# Editing a nanobody against an allene oxide cyclase barrel-like protein

The target is a bacterial protein with an allene oxide cyclase barrel-like domain: MRTSHLVATATLALGLVAGTGGTAWAGGVERFTLPDEQFPVDNPCTGASTLLTLTDQQLLVREAEDGNGAFHITQHVAADWHTEDGFSGRFRDNFGVTDADPGTFTDFVLHQQVRFVGRNASGRVAKFRGSYVVRQTPDGPRAQVEFEEATCVGR

The starting binder is a 124-residue nanobody: QVQLVESGGGLVQAGGSLTLSCVASGRLFSLYSMGWFRQAPGKEREFVAAINAGGTSTNYADSVKGRFTISRDDAKNTVYLQMNSLKPEETAVYYCAASRTFEASDDEDDYDYWGQGTQVTVSS

Structure prediction before any mutation:
């Protein structure tokens, strides 16, 4: 009876995924809220270093099985950000992974290149570009960003 | 959506040991924190143990500290509860639960998905 994890695996393809009776069940979206993060950045609009804070980081993950039995995982990340020196904006990105290993987060390859575009009260625009990854840490999954370049545009 | 199936329950003598297992569906197991709760007949469901996403932080009810151990194996989509030195008052249905908070929470309201439960009976 309690080999039901094997049955659940097969049933995931059939009955537990009751959505095998309906293609509309092709995998729901799971929403995770990642912890706030802070990173130092050099602000090109001010010429000084400041702290950039990510808040309300949302990781949305969708699993789907295709007609060949392969699993696809797509990820959407969204966050608000602001700097101590008064710039703010919204960041969004999408990632896709095929055939991720079951049960391990490290097979989620979140996309490496991101842009944080935002403005301050006077209308100056800062663009921060870098790499973004979500990794397991002793405190659970955490975002890490390494900023590579930044530009200042507009007024 | 994750589905959880517990196993390993049964009858055991007081002072004995038992290992519970909970297998999760899907490929997102490593993103969930996991917990064990129990409910004795006529009582409220209560927290037993939890483990965070990533497996490095644990939380235990005071009544089980030192006797119960929670662990996880992300490659097998499985969380375990090792129960040693069992007492008759630990007779209950034990439930596995998963949370999207990443944390080893003792608050059942933080848990989004629940198993059907497995009966543990500790005889004197």
């Amino acid at each position: 009876m309690r080999t039901s994890h094997l049955v659940a695996t097969a049933t995931l393809a059939l009955g537990l995924v009751a959505g095998t009776g309906g293609t509309a069940w092709a995998g729901g979206v799971e929403r995770f809220t990642l912890p706030d993060e802070q990173f130092p950045v050099d602000n090109p609009c001010t010429g000084a270093s400041t702290l950039l804070t990510l808040t309300d980081q949302q990781l949305l993950v969708r699993e789907a099985e295709d007609g060949n039995g392969a699993f696809h995982i797509t990820q959407h990340v969204a966050a608000d950000w602001h700097t101590e020196d008064g710039f703010s904006g919204r960041f969004r990105d999408n990632f896709g992974v095929t055939d991720a290993d079951p049960g391990t987060f490290t097979d989620f390859v979140l996309h490496q290149q991101v842009r944080f575009v935002g403005r301050n009260a006077s209308g100056r625009v800062a663009k921060f570009r870098g790499s973004y990854v979500v990794r397991q840490t002793p405190d659970g999954p955490r975002a890490q960003v390494e900023f590579e370049e930044a530009t200042c545009v507009g007024r | 959506q994750v589905q959880l199936v517990e196993s390993g329950g049964g009858l055991v003598q007081a002072g004995g040991s038992l290992t519970l297992s909970c297998v999760a569906s899907g490929r997102l197991f490593s993103l969930y924190s996991m917990g064990w709760f129990r409910q004795a007949p006529g009582k409220e469901r209560e927290f037993v143990a939890a483990i965070n996403a990533g497996g490095t932080s644990t939380n235990y009810a005071d009544s089980v500290k030192g006797r119960f151990t929670i662990s996880r194996d992300d490659a097998k989509n499985t969380v375990y509860l090792q129960m040693n030195s069992l007492k008759p008052e630990e007779t209950a249905v034990y439930y596995c639960a998963a949370s999207r908070t990443f944390e080893a929470s003792d608050d059942e309201d933080d848990y989004d998905y629940w198993g059907q439960g497995t009966q543990v009976t500790v005889s004197s």

The site combines strands bearing the target's E30, F32, L59, V61 and E63 with loops bearing F105, F108 and residues 137–140. All three of the binder's variable loops, or CDRs, reach it. Numbering runs sequentially along each chain, without an antibody scheme. Every structure and outcome here is computed, and none is measured.

## Mutant 1: Y32F, G54H, T56S

With Y32F, G54H and T56S, predicted binding comes out weaker than for the starting design. Removing the hydroxyl from the binder's Y32 in CDR1 costs a hydrogen bond to the target's E30. In CDR2, S56 loses threonine's bond to the target's P138 backbone, while H54 adds packing against Q136, T137 and P138. The lost bonds may outweigh that packing, but no single edit can be blamed, and all three are dropped.

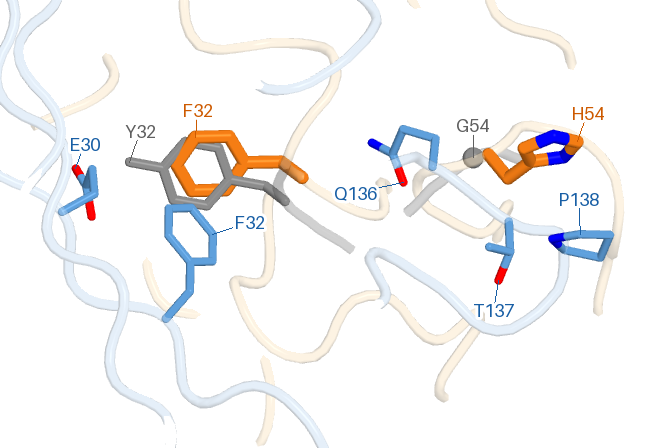
G54H and Y32F near the target's E30, F32, Q136 and P138, with old side chains gray, new ones orange and target residues blue. Here and below, any dashes link polar atoms that lie close in one sampled model; only those that persist from model to model count as bonds in the text.

## Mutant 2: L31F, N52F

The L31F and N52F variant is predicted to be better able to bind the target. In CDR1, leucine touched the target's F32, F108 and P141. As the pose shifts, phenylalanine leaves P141 and adds L59, V61 and F105, a greasy patch that plausibly suits a large ring. In CDR2, F52 trades a hydrogen bond to the target's P138 backbone for packing on D139, and the binder's T56 and S57 form backbone bonds with P138. The edits share the credit, and both are kept.

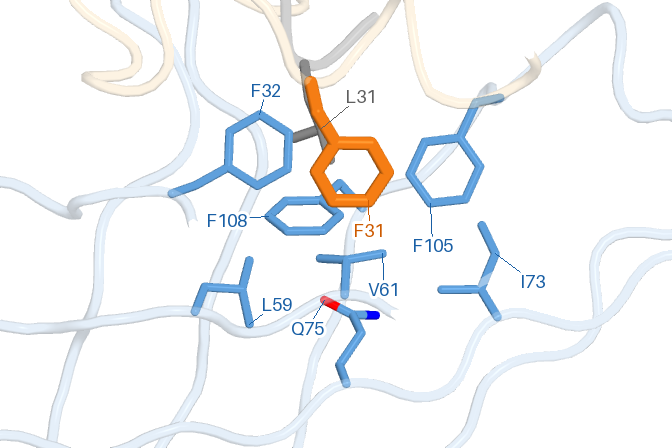
L31F among the target's F32, L59, V61, F105 and F108.

## Mutant 3: F102L

The binder with F102L is expected to underperform the best design so far. This CDR3 residue still touches the target's F32, T33, L34 and P141, but exchanges L59 for F108. The pose moves, and the binder's T56 loses its backbone bond with P138. Branched leucine may fit this surface less well, so F102 stays.

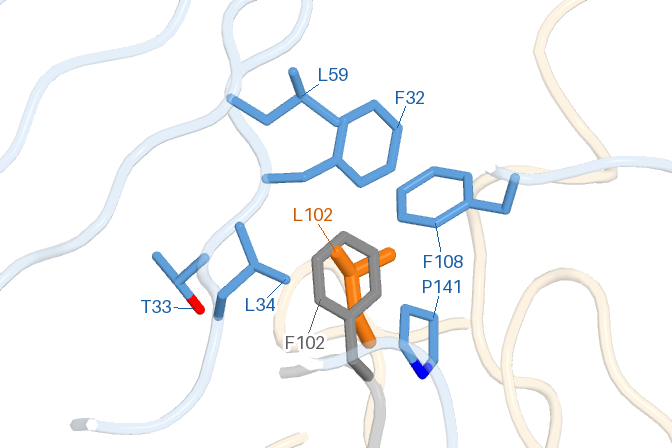
F102L beside the target's F32, L34, L59, F108 and P141.

## Mutant 4: Y32S, S57G, Y113F

In predicted binding, Y32S, S57G and Y113F make the binder far inferior to the best design so far. No reliable pose emerges, so only the old contacts offer clues. The binder's Y32 and Y113 both hydrogen-bonded to the target's E30, and the S57 side chain bonded to D139 and the P138 backbone. Stripping polar anchors from two parts of the site may be too much, and the edits are discarded.

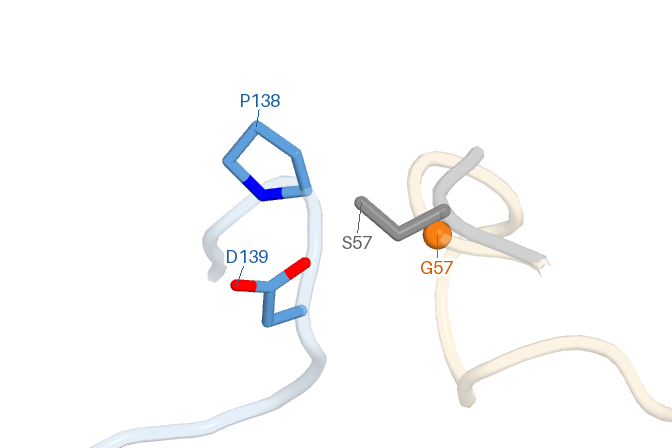
S57G laid onto the earlier pose, beside the target's P138 and D139.

## Mutant 5: G55R

Relative to the best design so far, G55R is predicted to strongly disfavor complex formation. The CDR2 glycine sat lightly against the target's T137 and P138. Arginine only grazes the target's E37 in an altered pose, and the binder's F31 loses contact with F108. A long side chain may lack room here, or the loop may need glycine's flexibility. G55 stays.

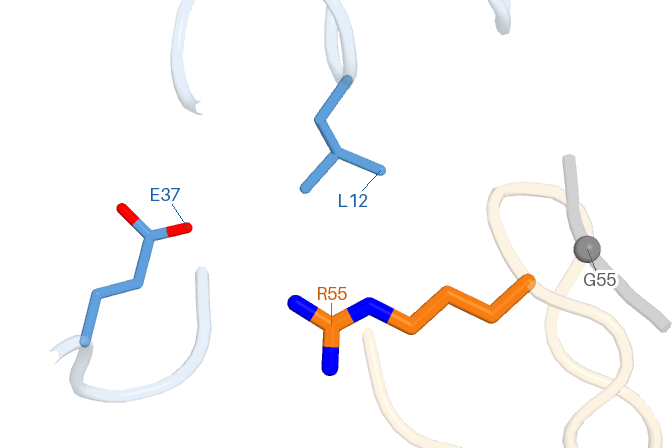
G55R with the target's L12 and E37, the old binder laid onto the new pose.

## Mutant 6: Y113H

With Y113H, modelled binding comes out much weaker than for the best design so far, and the complex has no dependable pose. Tyrosine at this CDR3 position packed against the target's E30 and hydrogen-bonded to it. Histidine can also donate a hydrogen bond, but may be too short to reach. Mutant 4 removed the same hydroxyl, which fits this reading. Y113 is retained.

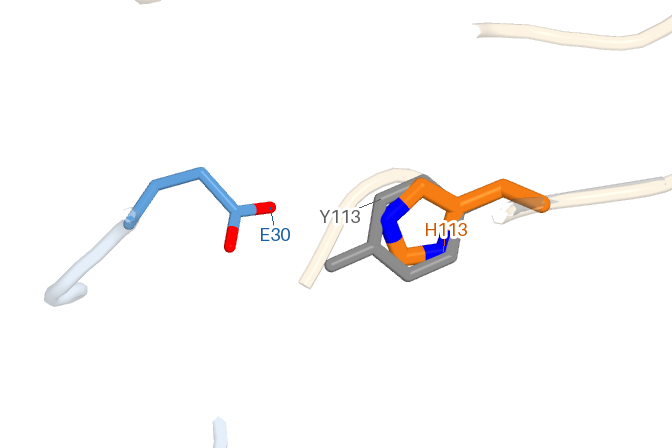
Y113H laid onto the earlier pose, next to the target's E30.

## Mutant 7: F52P

The F52P variant is expected to bind better than the best design so far. Both side chains pack against the target's D139, and a shift in pose takes the binder's R27 away from the target's P102. These contacts don't explain the gain, though proline might stiffen CDR2 in a useful shape. P52 carries forward.

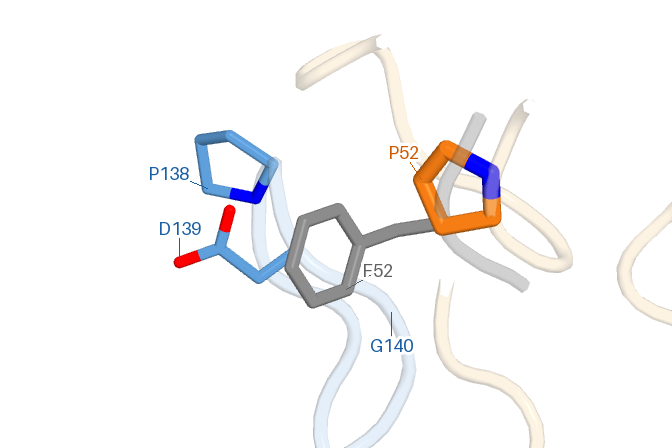
F52P beside the target's P138, D139 and G140.

## Mutant 8: A53L

The binder with A53L is predicted to fall short of the best design so far. Alanine only brushed the target's Q136, G140 and P141, whereas leucine packs on F105 and P141. However, the binder's P52 leaves D139, and T56 and S57 lose their backbone bonds with P138. The extra bulk seems to pry CDR2 off the target loop, so A53 remains.

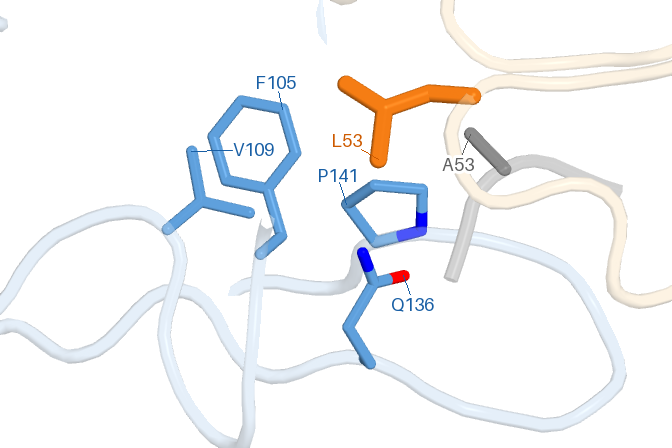
A53L near the target's F105, V109, Q136 and P141.

## Mutant 9: G54L, F102M

In predicted binding, G54L and F102M leave the binder on par with the best design so far. Glycine scarcely met the target, while L54 packs against its F105, Q136 and P141. M102 keeps the target's F32 and P141 and gains a backbone bond with T33, but gives up packing on T33, L34 and L59. Gains and losses may cancel, and the pair is not adopted.

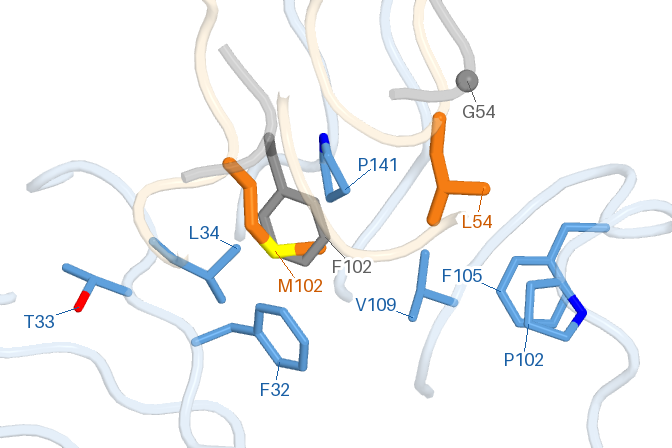
F102M and G54L near the target's F32, T33, L34, F105 and P141.

## Mutant 10: F31V, Y32R, T101H

Against the best design so far, F31V, Y32R and T101H seem, in the model, to sharply disfavor complex formation. Valine keeps the target's F32 and F105 but loses L59, V61 and Q75. R32 forms a salt bridge with the target's E30, yet the binder's R100 loses its own. In CDR3, H101 adds packing on the target's T33. An underfilled hydrophobic patch is one plausible cause, though the edits cannot be separated. None is kept.

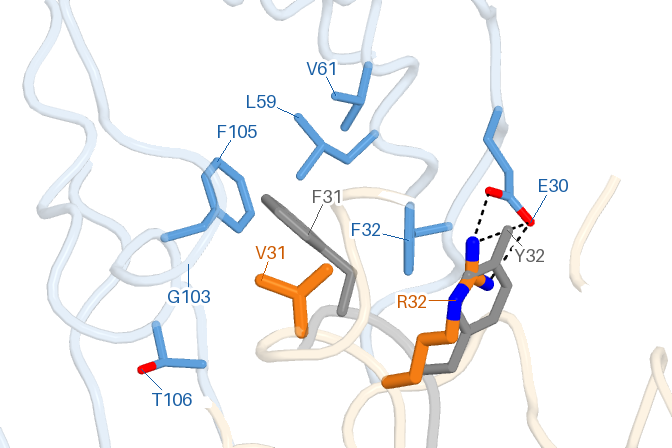
F31V and Y32R near the target's E30, F32, L59, V61 and F105.

## Mutant 11: G54L, T101R

With G54L and T101R, computed binding comes out far weaker than for the best design so far. Like threonine, R101 hardly touches the target's T33. The pose changes, however: L54 meets the target's L12, while the binder's F31 leaves F105 and P52 leaves D139. The binder appears displaced, for reasons the contacts don't reveal, and the pair is set aside.

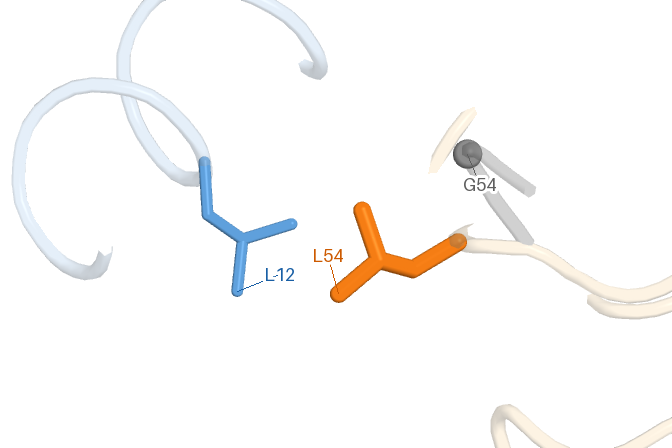
G54L against the target's L12, the old binder laid onto the new pose.

## Mutant 12: S30A, F31L, Y32G

The S30A, F31L and Y32G variant is predicted to be much less able to bind the target. Position 30 loses its faint contact with the target's G103. L31 keeps the target's F32 but abandons the rest of the patch for L6 and A8, and G32 cannot hydrogen-bond to E30 as tyrosine did. Losing both rings probably loosens CDR1's hold, and the edits are dropped.

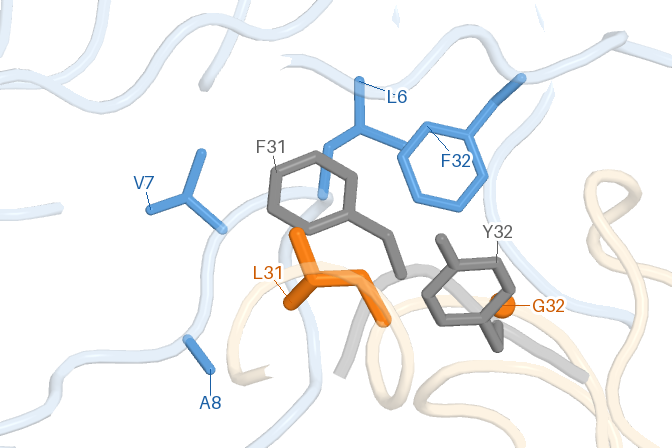
F31L and Y32G with the target's L6, A8 and F32, the old binder laid onto the new pose.

## Mutant 13: G54L

The binder with G54L alone is expected to roughly match the best design so far. Leucine fills space that glycine left open, touching the target's F105, T106, F108, Q136 and P141, while the binder's F31 loses Q75. More contact brings no clear gain, so the edit is not adopted.

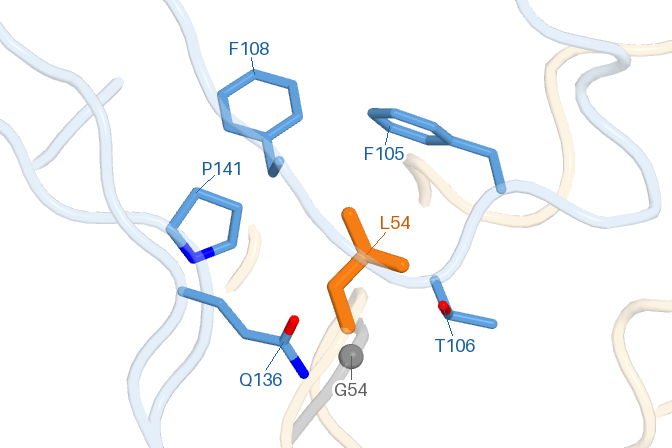
G54L among the target's F105, T106, F108, Q136 and P141.

## Mutant 14: G54L, T101R, F102M

In predicted binding, G54L, T101R and F102M make the binder superior to the best design so far. L54 packs on the target's F105, F108, Q136 and P141, and its backbone bonds to Q136. M102 lacks phenylalanine's reach to L59 but holds F32, L34 and P141 and adds a backbone bond with T33. Nearby, the binder's E103 gains contact with the target's P35.

R101 still only skims T33, yet it is all that separates this design from mutant 9. The same edit hurts alongside F102, as mutants 11 and 13 show. Its effect may be indirect, through a CDR3 shape that depends on residue 102. All three edits carry forward.

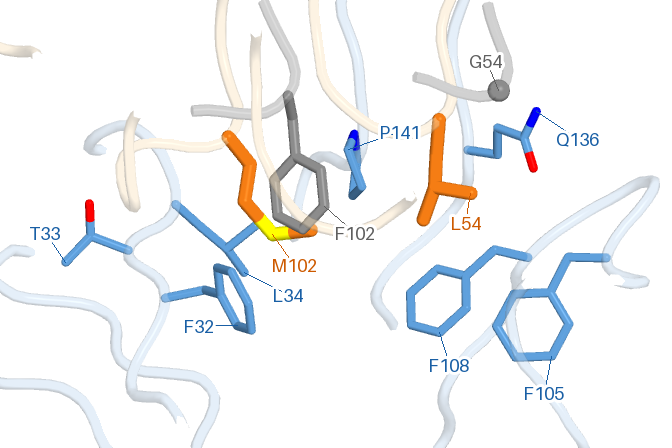
F102M and G54L with the target's F32, T33, L34, F105, F108, Q136 and P141.

## Mutant 15: M102I

Relative to the best design so far, M102I is predicted to disfavor complex formation. Isoleucine keeps the backbone bond with the target's T33 and the packing on L34 and P141, but exchanges F32 for P35. The binder's S30 also loses its bond to the target's P102 backbone. As with leucine earlier, a branched side chain may fit poorly, so M102 stays.

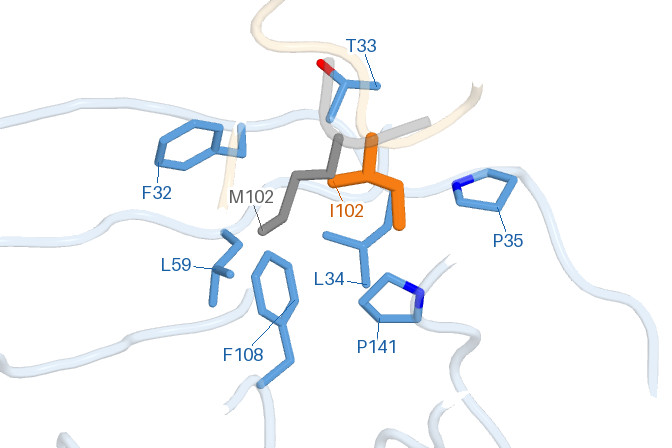
M102I beside the target's F32, T33, L34, P35 and P141.

## The final design

Mutant 14 is the best overall, with a confidently modelled interface and far better predicted binding than the start. It carries L31F, N52P, G54L, T101R and F102M.

Its sequence is: QVQLVESGGGLVQAGGSLTLSCVASGRLFSFYSMGWFRQAPGKEREFVAAIPALGTSTNYADSVKGRFTISRDDAKNTVYLQMNSLKPEETAVYYCAASRRMEASDDEDDYDYWGQGTQVTVSS

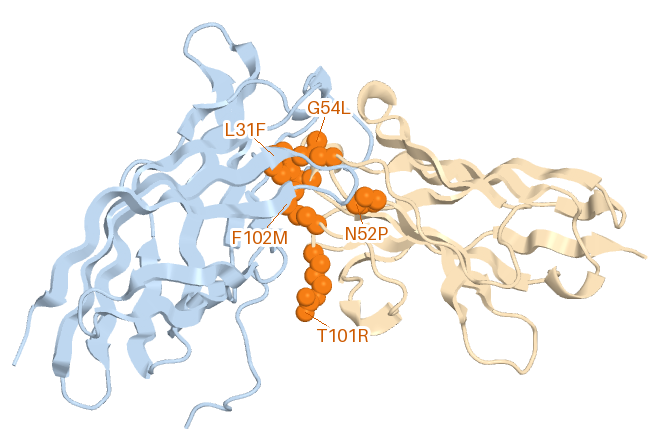
The final complex, with the target pale blue, the binder pale orange and side chains that differ from the start as orange spheres.

## What this target wants

The predictions favor a large aromatic side chain at binder position 31, filling the patch formed by the target's F32, L59, V61, F105 and F108. Around the target's E30, they favor tyrosines at binder positions 32 and 113, with R100 supplying a salt bridge. The evidence is clearest for Y113, since positions 31 and 32 only ever change alongside others.

In CDR2, the preferred arrangement is proline at 52, small residues at 53 and 55, and T56 and S57 bonded to the target's P138 backbone. Position 102 suits phenylalanine or methionine, and L54, R101 and M102 are predicted to help only as a set.

The changes to avoid are removing the hydroxyls that face E30, shrinking F31, adding bulk at 53 or 55, placing leucine or isoleucine at 102, and pairing R101 with F102.